The binder covered a largely hydrophobic patch on a NIPSNAP family protein from Oricola, where a helical stretch with several charged side chains lay beside a β-strand. The binder was a nanobody, numbered here sequentially along its chain, as is the target. Every structure and every gain, loss or tie below was computed, not measured.

Target: MLYEMRVYEHVEGCADKVRQRFIEEVVPRLPGHGIELLGVFTDADSGMLTYLTRYEDEEARDKAWASFGGDEGWKAAKAASEANGPLIAKQHKTVLKPLVPGLPNS

Starting nanobody: QVQLVESGGGLVQPGGSLRLSCAASGFPFSKLVMNWYRQVPGQGLEWVTSILLNDITLYADSVKGRFTVSRDNPKSTVSLQMNSLKPEDTGVYYCMAIEVSPSAKKHWGQGTQVTVSS

Predicted complex (target, then binder):
Amino acid sequence: MLYEMRVYEHVEGCADKVRQRFIEEVVPRLPGHGIELLGVFTDADSGMLTYLTRYEDEEARDKAWASFGGDEGWKAAKAASEANGPLIAKQHKTVLKPLVPGLPNS
Amino acid sequence: QVQLVESGGGLVQPGGSLRLSCAASGFPFSKLVMNWYRQVPGQGLEWVTSILLNDITLYADSVKGRFTVSRDNPKSTVSLQMNSLKPEDTGVYYCMAIEVSPSAKKHWGQGTQVTVSS
């Protein structure tokens, strides 16, 4: 099992838009692309969107995100939401190994 | 066809509380991402909160700590508990459901009025 944490550094003033787009356009599409969402958080200090995903292995993760990136519904939603510029300045991706067996909500 | 019916709106004094409810039908409720939006007078639609399939909740900064969203899958309902209400919370509150599907189809309720005024 491969776990990954992603953190979205939002563009100034775009925190709520990043969260809204993630919920409305990303979350409902994740299962169809083989992406398992384990948890979604906002950083208590920065407000940055933080979420955990799980995959069988690194190849499965790469295939899943390639599949998601080619999703026409997602591409259209991203283009529309970013008509006035990007919402996310940087993404940080961290591969994680479980320290203890089993995560909740799996 | 998904149908959403909101209830529980009304007039309340600042500092008061209201509980909104939204009943969903026409799609497996366990496969709907449920959301609350509000239309504040003179502004566009504002996202308020969402509850995902595994009861993961997210809140807009303006309501965090005051509002609580919950879902009851057996009853096909989502609820919004609104505490410490302020005049700026006044608006029409809409329930919105998103199908967990390739189309991510969105469905809107008719809205329920919330007025926070002394």

At the start, binder W47, S50 and L58 surrounded target I23, and binder L52 met target V27. Binder I56 lay along target strand residues L38 to V40. In CDR3, I98, V100 and A104 gathered around target P28, while K106 formed salt bridges with target E24 and E25. Each mutant was compared with the parent sequence, meaning the best design at that point. All mutations were in the binder.

The first mutant combined N35G, I56F and S101G, and the predicted call was little change in binding. F56 covered the same target strand residues as the isoleucine, G101 made a backbone hydrogen bond with target P28, and G35 gave up a marginal contact with target I23. These changes brought no net benefit, so the parent sequence stayed.

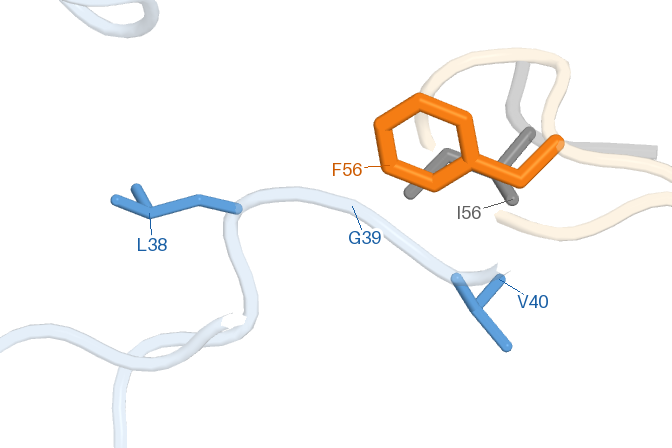
I56F beside target L38, G39 and V40, with the old side chain gray, the new one orange and target residues blue. Here and below, any dashes link polar atoms that lie close in one sampled model; the text follows the consensus of the predictions, so the two can differ.

Following I56R and S103I, the target was expected to be bound far worse than by the parent sequence. No reliable pose emerged. S103 had only grazed target R29, whereas I56 had covered a nonpolar part of the strand, making the charge at 56 the likelier cause.

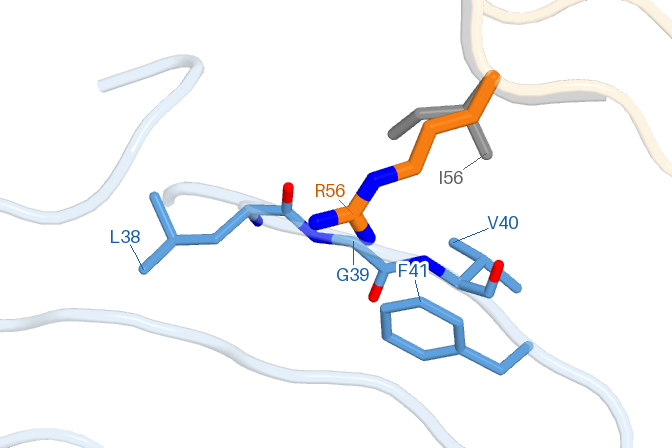
I56R laid onto the parent's pose, near target L38 to F41.

Carrying L52R and L58F, the binder was predicted to be severely impaired. The leucines had covered target V27, I23 and V40, and the mutant could not be placed with confidence. Either a charge or a rigid ring may have fitted poorly on this hydrophobic patch.

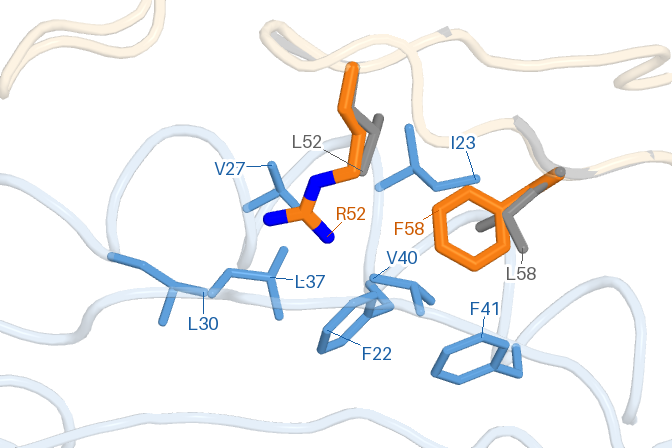
L52R and L58F laid onto the parent's pose, around target I23, V27 and V40.

For L58D, V100I and A104G, the prediction was much weaker binding, with no dependable structure. Aspartate would be costly to bury against target I23 and V40, although the two CDR3 mutations also altered residues that had touched target P28.

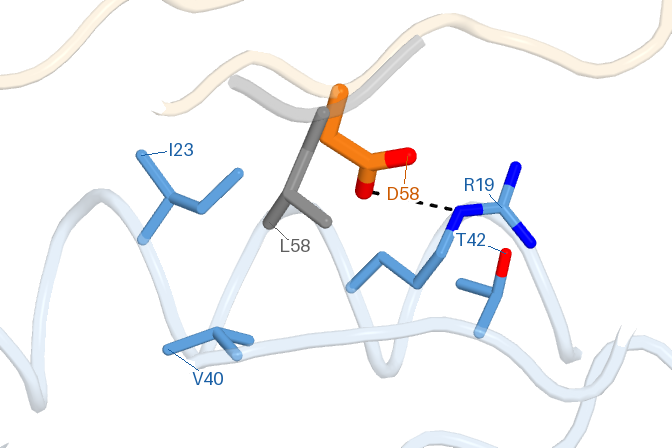
L58D with target R19, I23, V40 and T42.

After V100L alone, the target was predicted to be bound less well. Leucine touched target P28 and P31 just as valine had, so the contacts did not explain the loss.

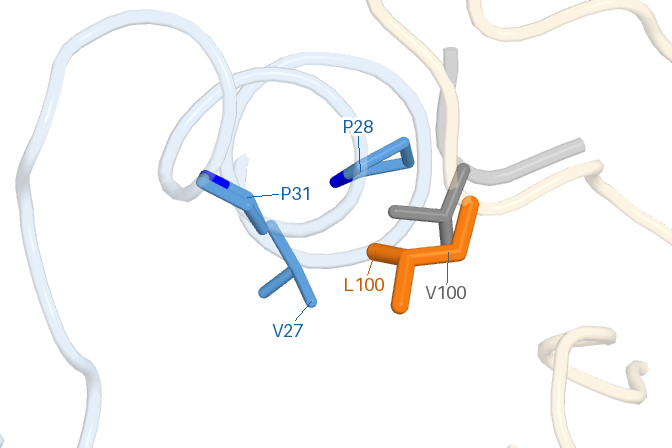
V100L beside target V27, P28 and P31.

With V33I, S50E and S101T, the binder was greatly impaired in modelled binding and had no clear pose. V33 and S101 had made only glancing contacts, but S50 had sat against target I23, where a longer, charged glutamate was plausibly hard to accommodate.

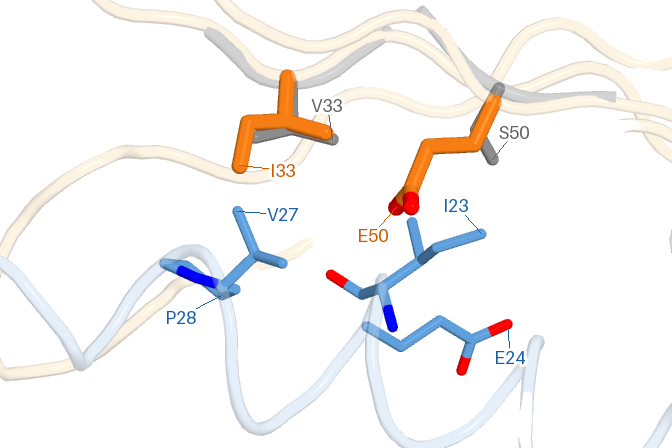
S50E and V33I laid onto the parent's pose, near target I23, E24, V27 and P28.

V33Y with K106N drew a prediction of sharply reduced binding. Asparagine could not replace the lysine's salt bridges to target E24 and E25, and tyrosine added bulk near target V27. Without a trustworthy structure, either explanation remained possible.

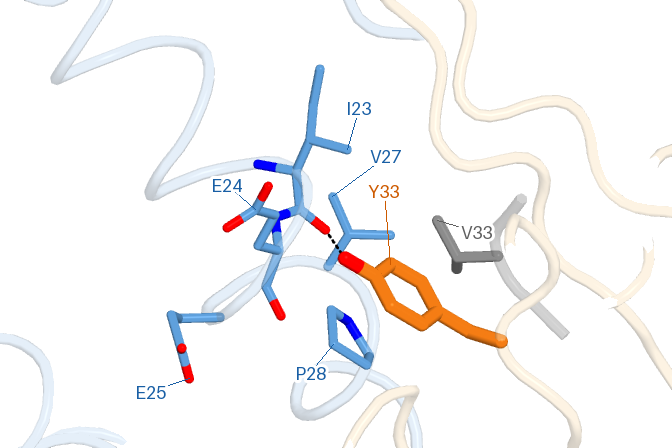
V33Y among target I23, E24, E25, V27 and P28.

Following L52M, N54T and Y59L, the target was expected to be held far more weakly, and the pose was uncertain. Only L52 had made a firm contact, with target V27. A flexible methionine may have fitted less well there, or the other mutations may have disturbed CDR2.

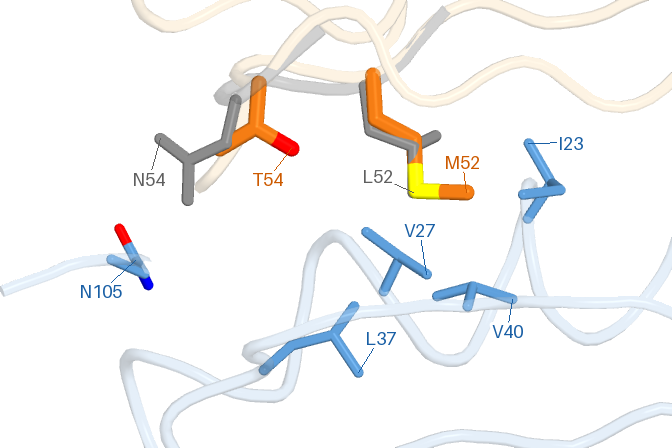
L52M and N54T with target I23, V27, L37, V40 and N105.

Carrying only L52Y, the binder was predicted to be much worse than the parent sequence, with no convincing placement. This single mutation suggested that the space leucine had occupied beside target V27 could not take a large aromatic ring.

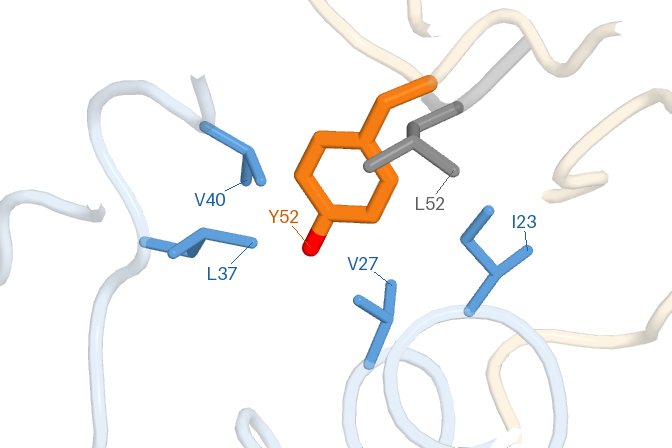
L52Y near target I23, V27, L37 and V40.

Next came S50R with L58F, and the computed result was a large drop in binding. Both original residues had touched target I23. Enlarging them together probably crowded it, though no reliable pose was available to show this.

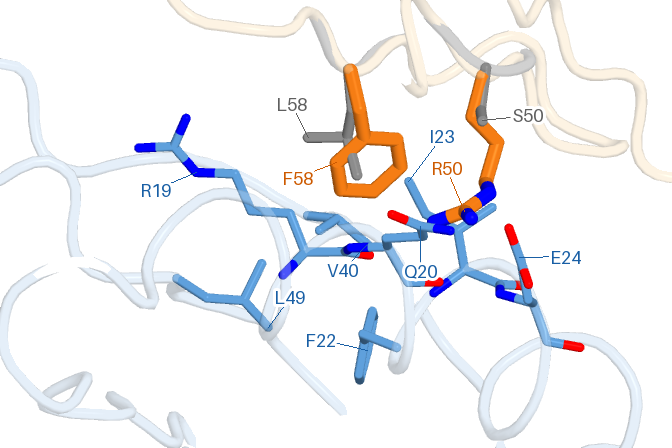
L58F and S50R laid onto the parent's pose, around target Q20, I23 and V40.

After N54F, the target was expected to be bound worse than by the parent sequence. N54 had brushed target L37 and N105, and phenylalanine found no steady partner, perhaps leaving its ring exposed to solvent. The starting nanobody was still the parent sequence.

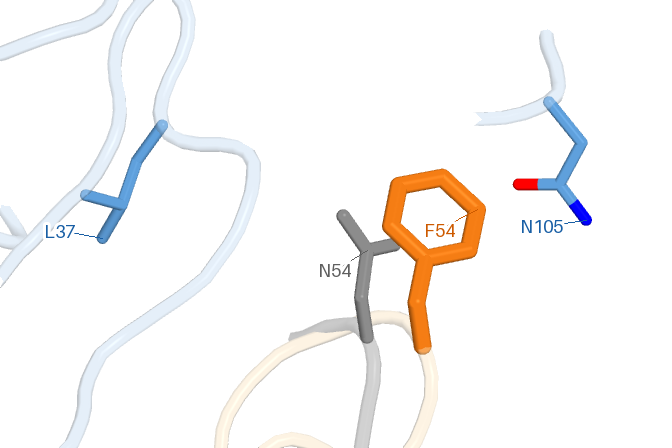
N54F with target L37 and N105.

Carrying V33I, I56F and S103T, the binder was improved in predicted binding and became the parent sequence. I33 rested against target V27 and P28, where valine had scarcely reached V27. F56 lay on target G39 and F41, while T103 remained at the margin of target R29. Binder Y37 also gained a hydrogen bond to target Q20, and binder W47 traded target I23 for D16.

Isoleucine's extra carbon may have filled a hydrophobic gap. No mutation could be credited separately, however: I56F had already appeared in a neutral mutant, and V33I in a much poorer one.

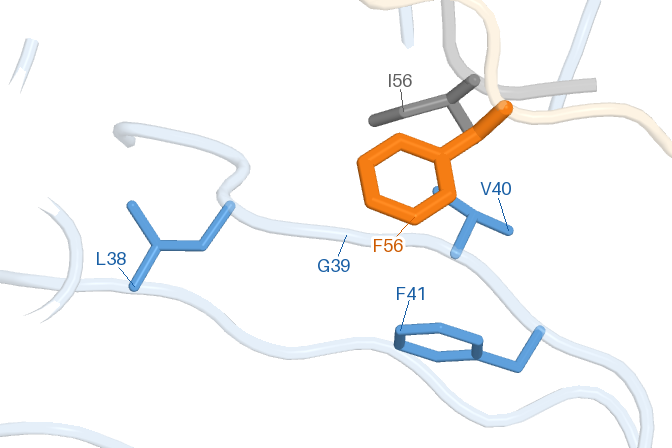
I56F along target L38, G39, V40 and F41.

For Y59W, I98K and A104W, the predicted call was greatly reduced binding, with the pose unresolved. I98 and A104 had flanked target P28, whose nonpolar ring probably suited neither a nearby charge nor tryptophan's bulk. Y59 had bonded to target R19 through its backbone, so its side chain's role was less clear.

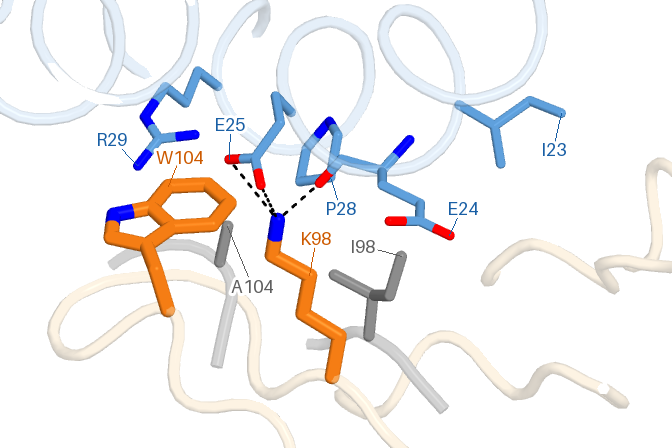
A104W and I98K near target E24, E25, P28 and R29.

Following L58Y and K106Y, the target was predicted to be bound far less well, in no definite orientation. L58 had nestled among target I23, V40 and L49, where tyrosine may have been too large. K106Y also removed the charge that had paired with target E24 and E25.

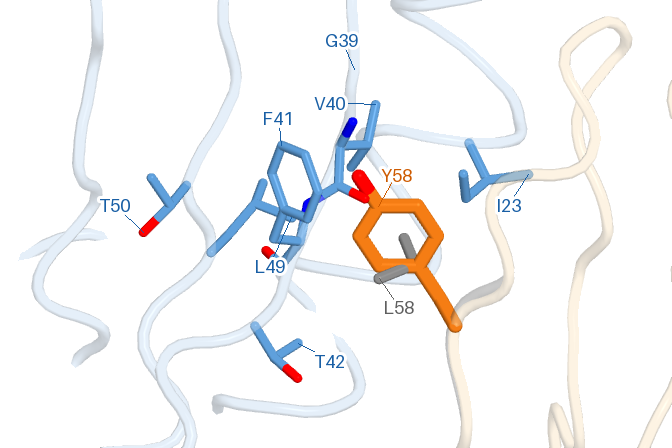
L58Y laid onto the parent's pose, among target I23, V40, T42 and L49.

With S50N, L52S and A104M, the binder was heavily impaired in computed binding and could not be reliably positioned. L52 had by then been touching target I23, V27 and V40, and serine offered little hydrophobic surface in exchange. The larger residues at 50 and 104 may also have contributed.

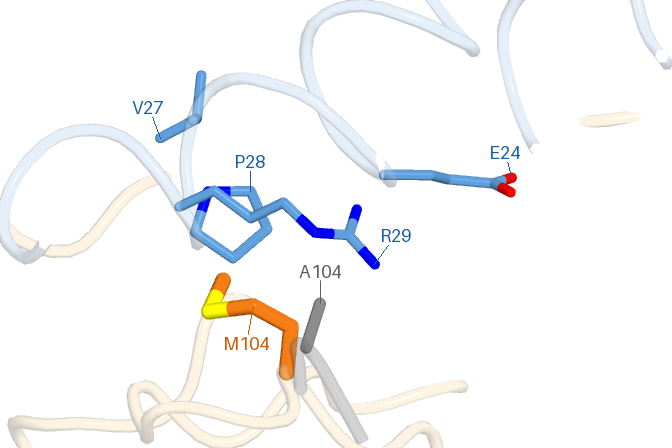
A104M laid onto the parent's pose, beside target E24, V27, P28 and R29.

L52V was tried alone, and the prediction was much stronger binding, so it joined the parent sequence. Valine kept contact with target I23 and V40 but let go of V27. Binder W47 regained target I23, binder L53 reached target L37, and binder L58 exchanged target L49 for R19. A hydrogen bond from binder K64 to target T42 was lost. The shorter, still hydrophobic side chain plausibly let its neighbours settle closer, which also fitted the poor result with tyrosine.

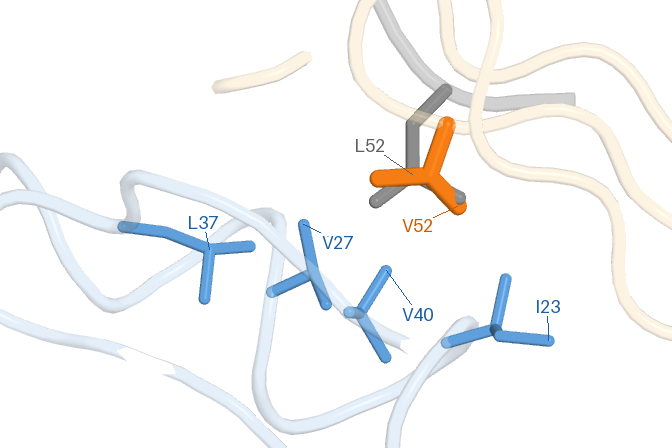
L52V with target I23, V27, L37 and V40.

After L58Y, T103I and A104L, the target was expected to be bound far worse, and no credible complex emerged. L58 had touched target R19, I23, V40 and T42, and A104 had sat against target P28 and R29. Added bulk at either site seemed a likelier cause than the change at peripheral T103.

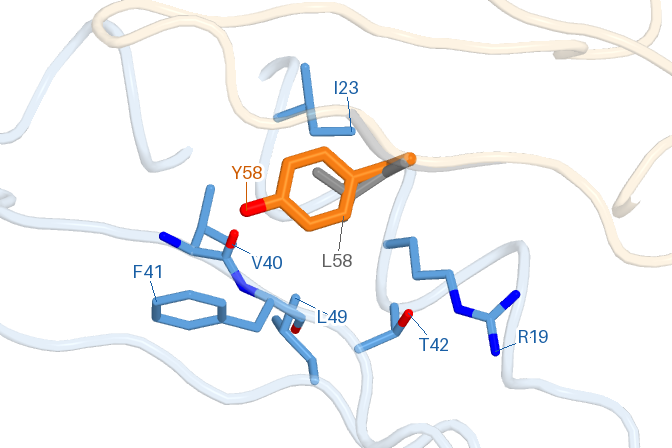
L58Y laid onto the parent's pose, near target R19, I23, V40 and T42.

Carrying N35G and M96N, the binder was improved in predicted binding, and both mutations were kept. Neither new residue touched the target steadily, although M96 had lain against target E24 and N35 had skimmed target I23. Elsewhere, binder I98 reached target I23, binder L58 returned from target R19 to L49, and the backbone of binder P102 bonded to target R29. Binder Y37 lost its bond to target Q20, and binder V52 left target I23. Smaller side chains may have let the interface reseat, but the two effects were not separated.

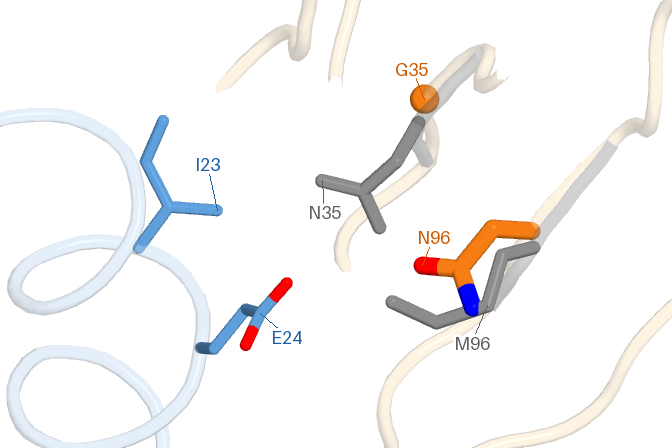
M96N and N35G opposite target I23 and E24.

That mutant was the best design overall. It carried V33I, N35G, L52V, I56F, M96N and S103T, had a confidently modelled interface, and was predicted to bind far better than the start.

Final nanobody: QVQLVESGGGLVQPGGSLRLSCAASGFPFSKLIMGWYRQVPGQGLEWVTSIVLNDFTLYADSVKGRFTVSRDNPKSTVSLQMNSLKPEDTGVYYCNAIEVSPTAKKHWGQGTQVTVSS

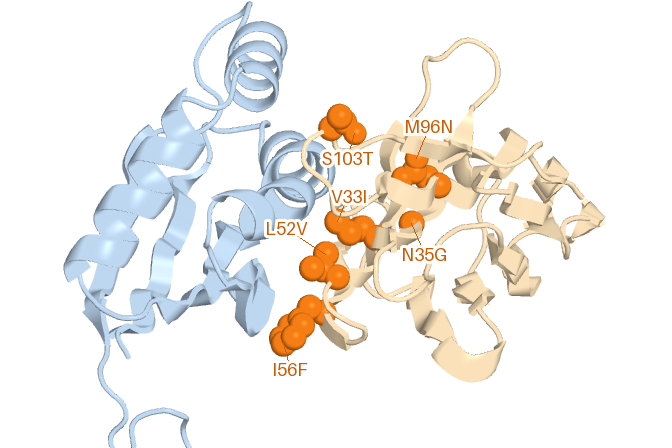
The whole final complex, with the target pale blue, the binder pale orange and side chains that differ from the start as orange spheres.

The predictions favored closely fitted hydrophobic cover over three parts of this target. Target I23 was enclosed by binder W47, a small S50 and aliphatic L58 and I98. Target P28 was surrounded by compact nonpolar residues, binder I33, I98, V100 and A104. The target strand from L37 to F41 took binder L53 and an aromatic F56. Around these, the favored design paired binder K106 with target E25, binder Y37 with target E24, and binder D61 with target R19.

The clearest single preference was for valine at binder 52, over leucine and especially tyrosine, even though it made no firm target contact in the final model. Valine also beat leucine at 100, asparagine beat phenylalanine at 54, and smaller residues at 35 and 96 were favored as a pair. The predictions disfavored mutants that put charge on the hydrophobic patch, enlarged binder 50 or 104, placed a ring at 58 or removed K106, though each of those warnings came only from combined mutations.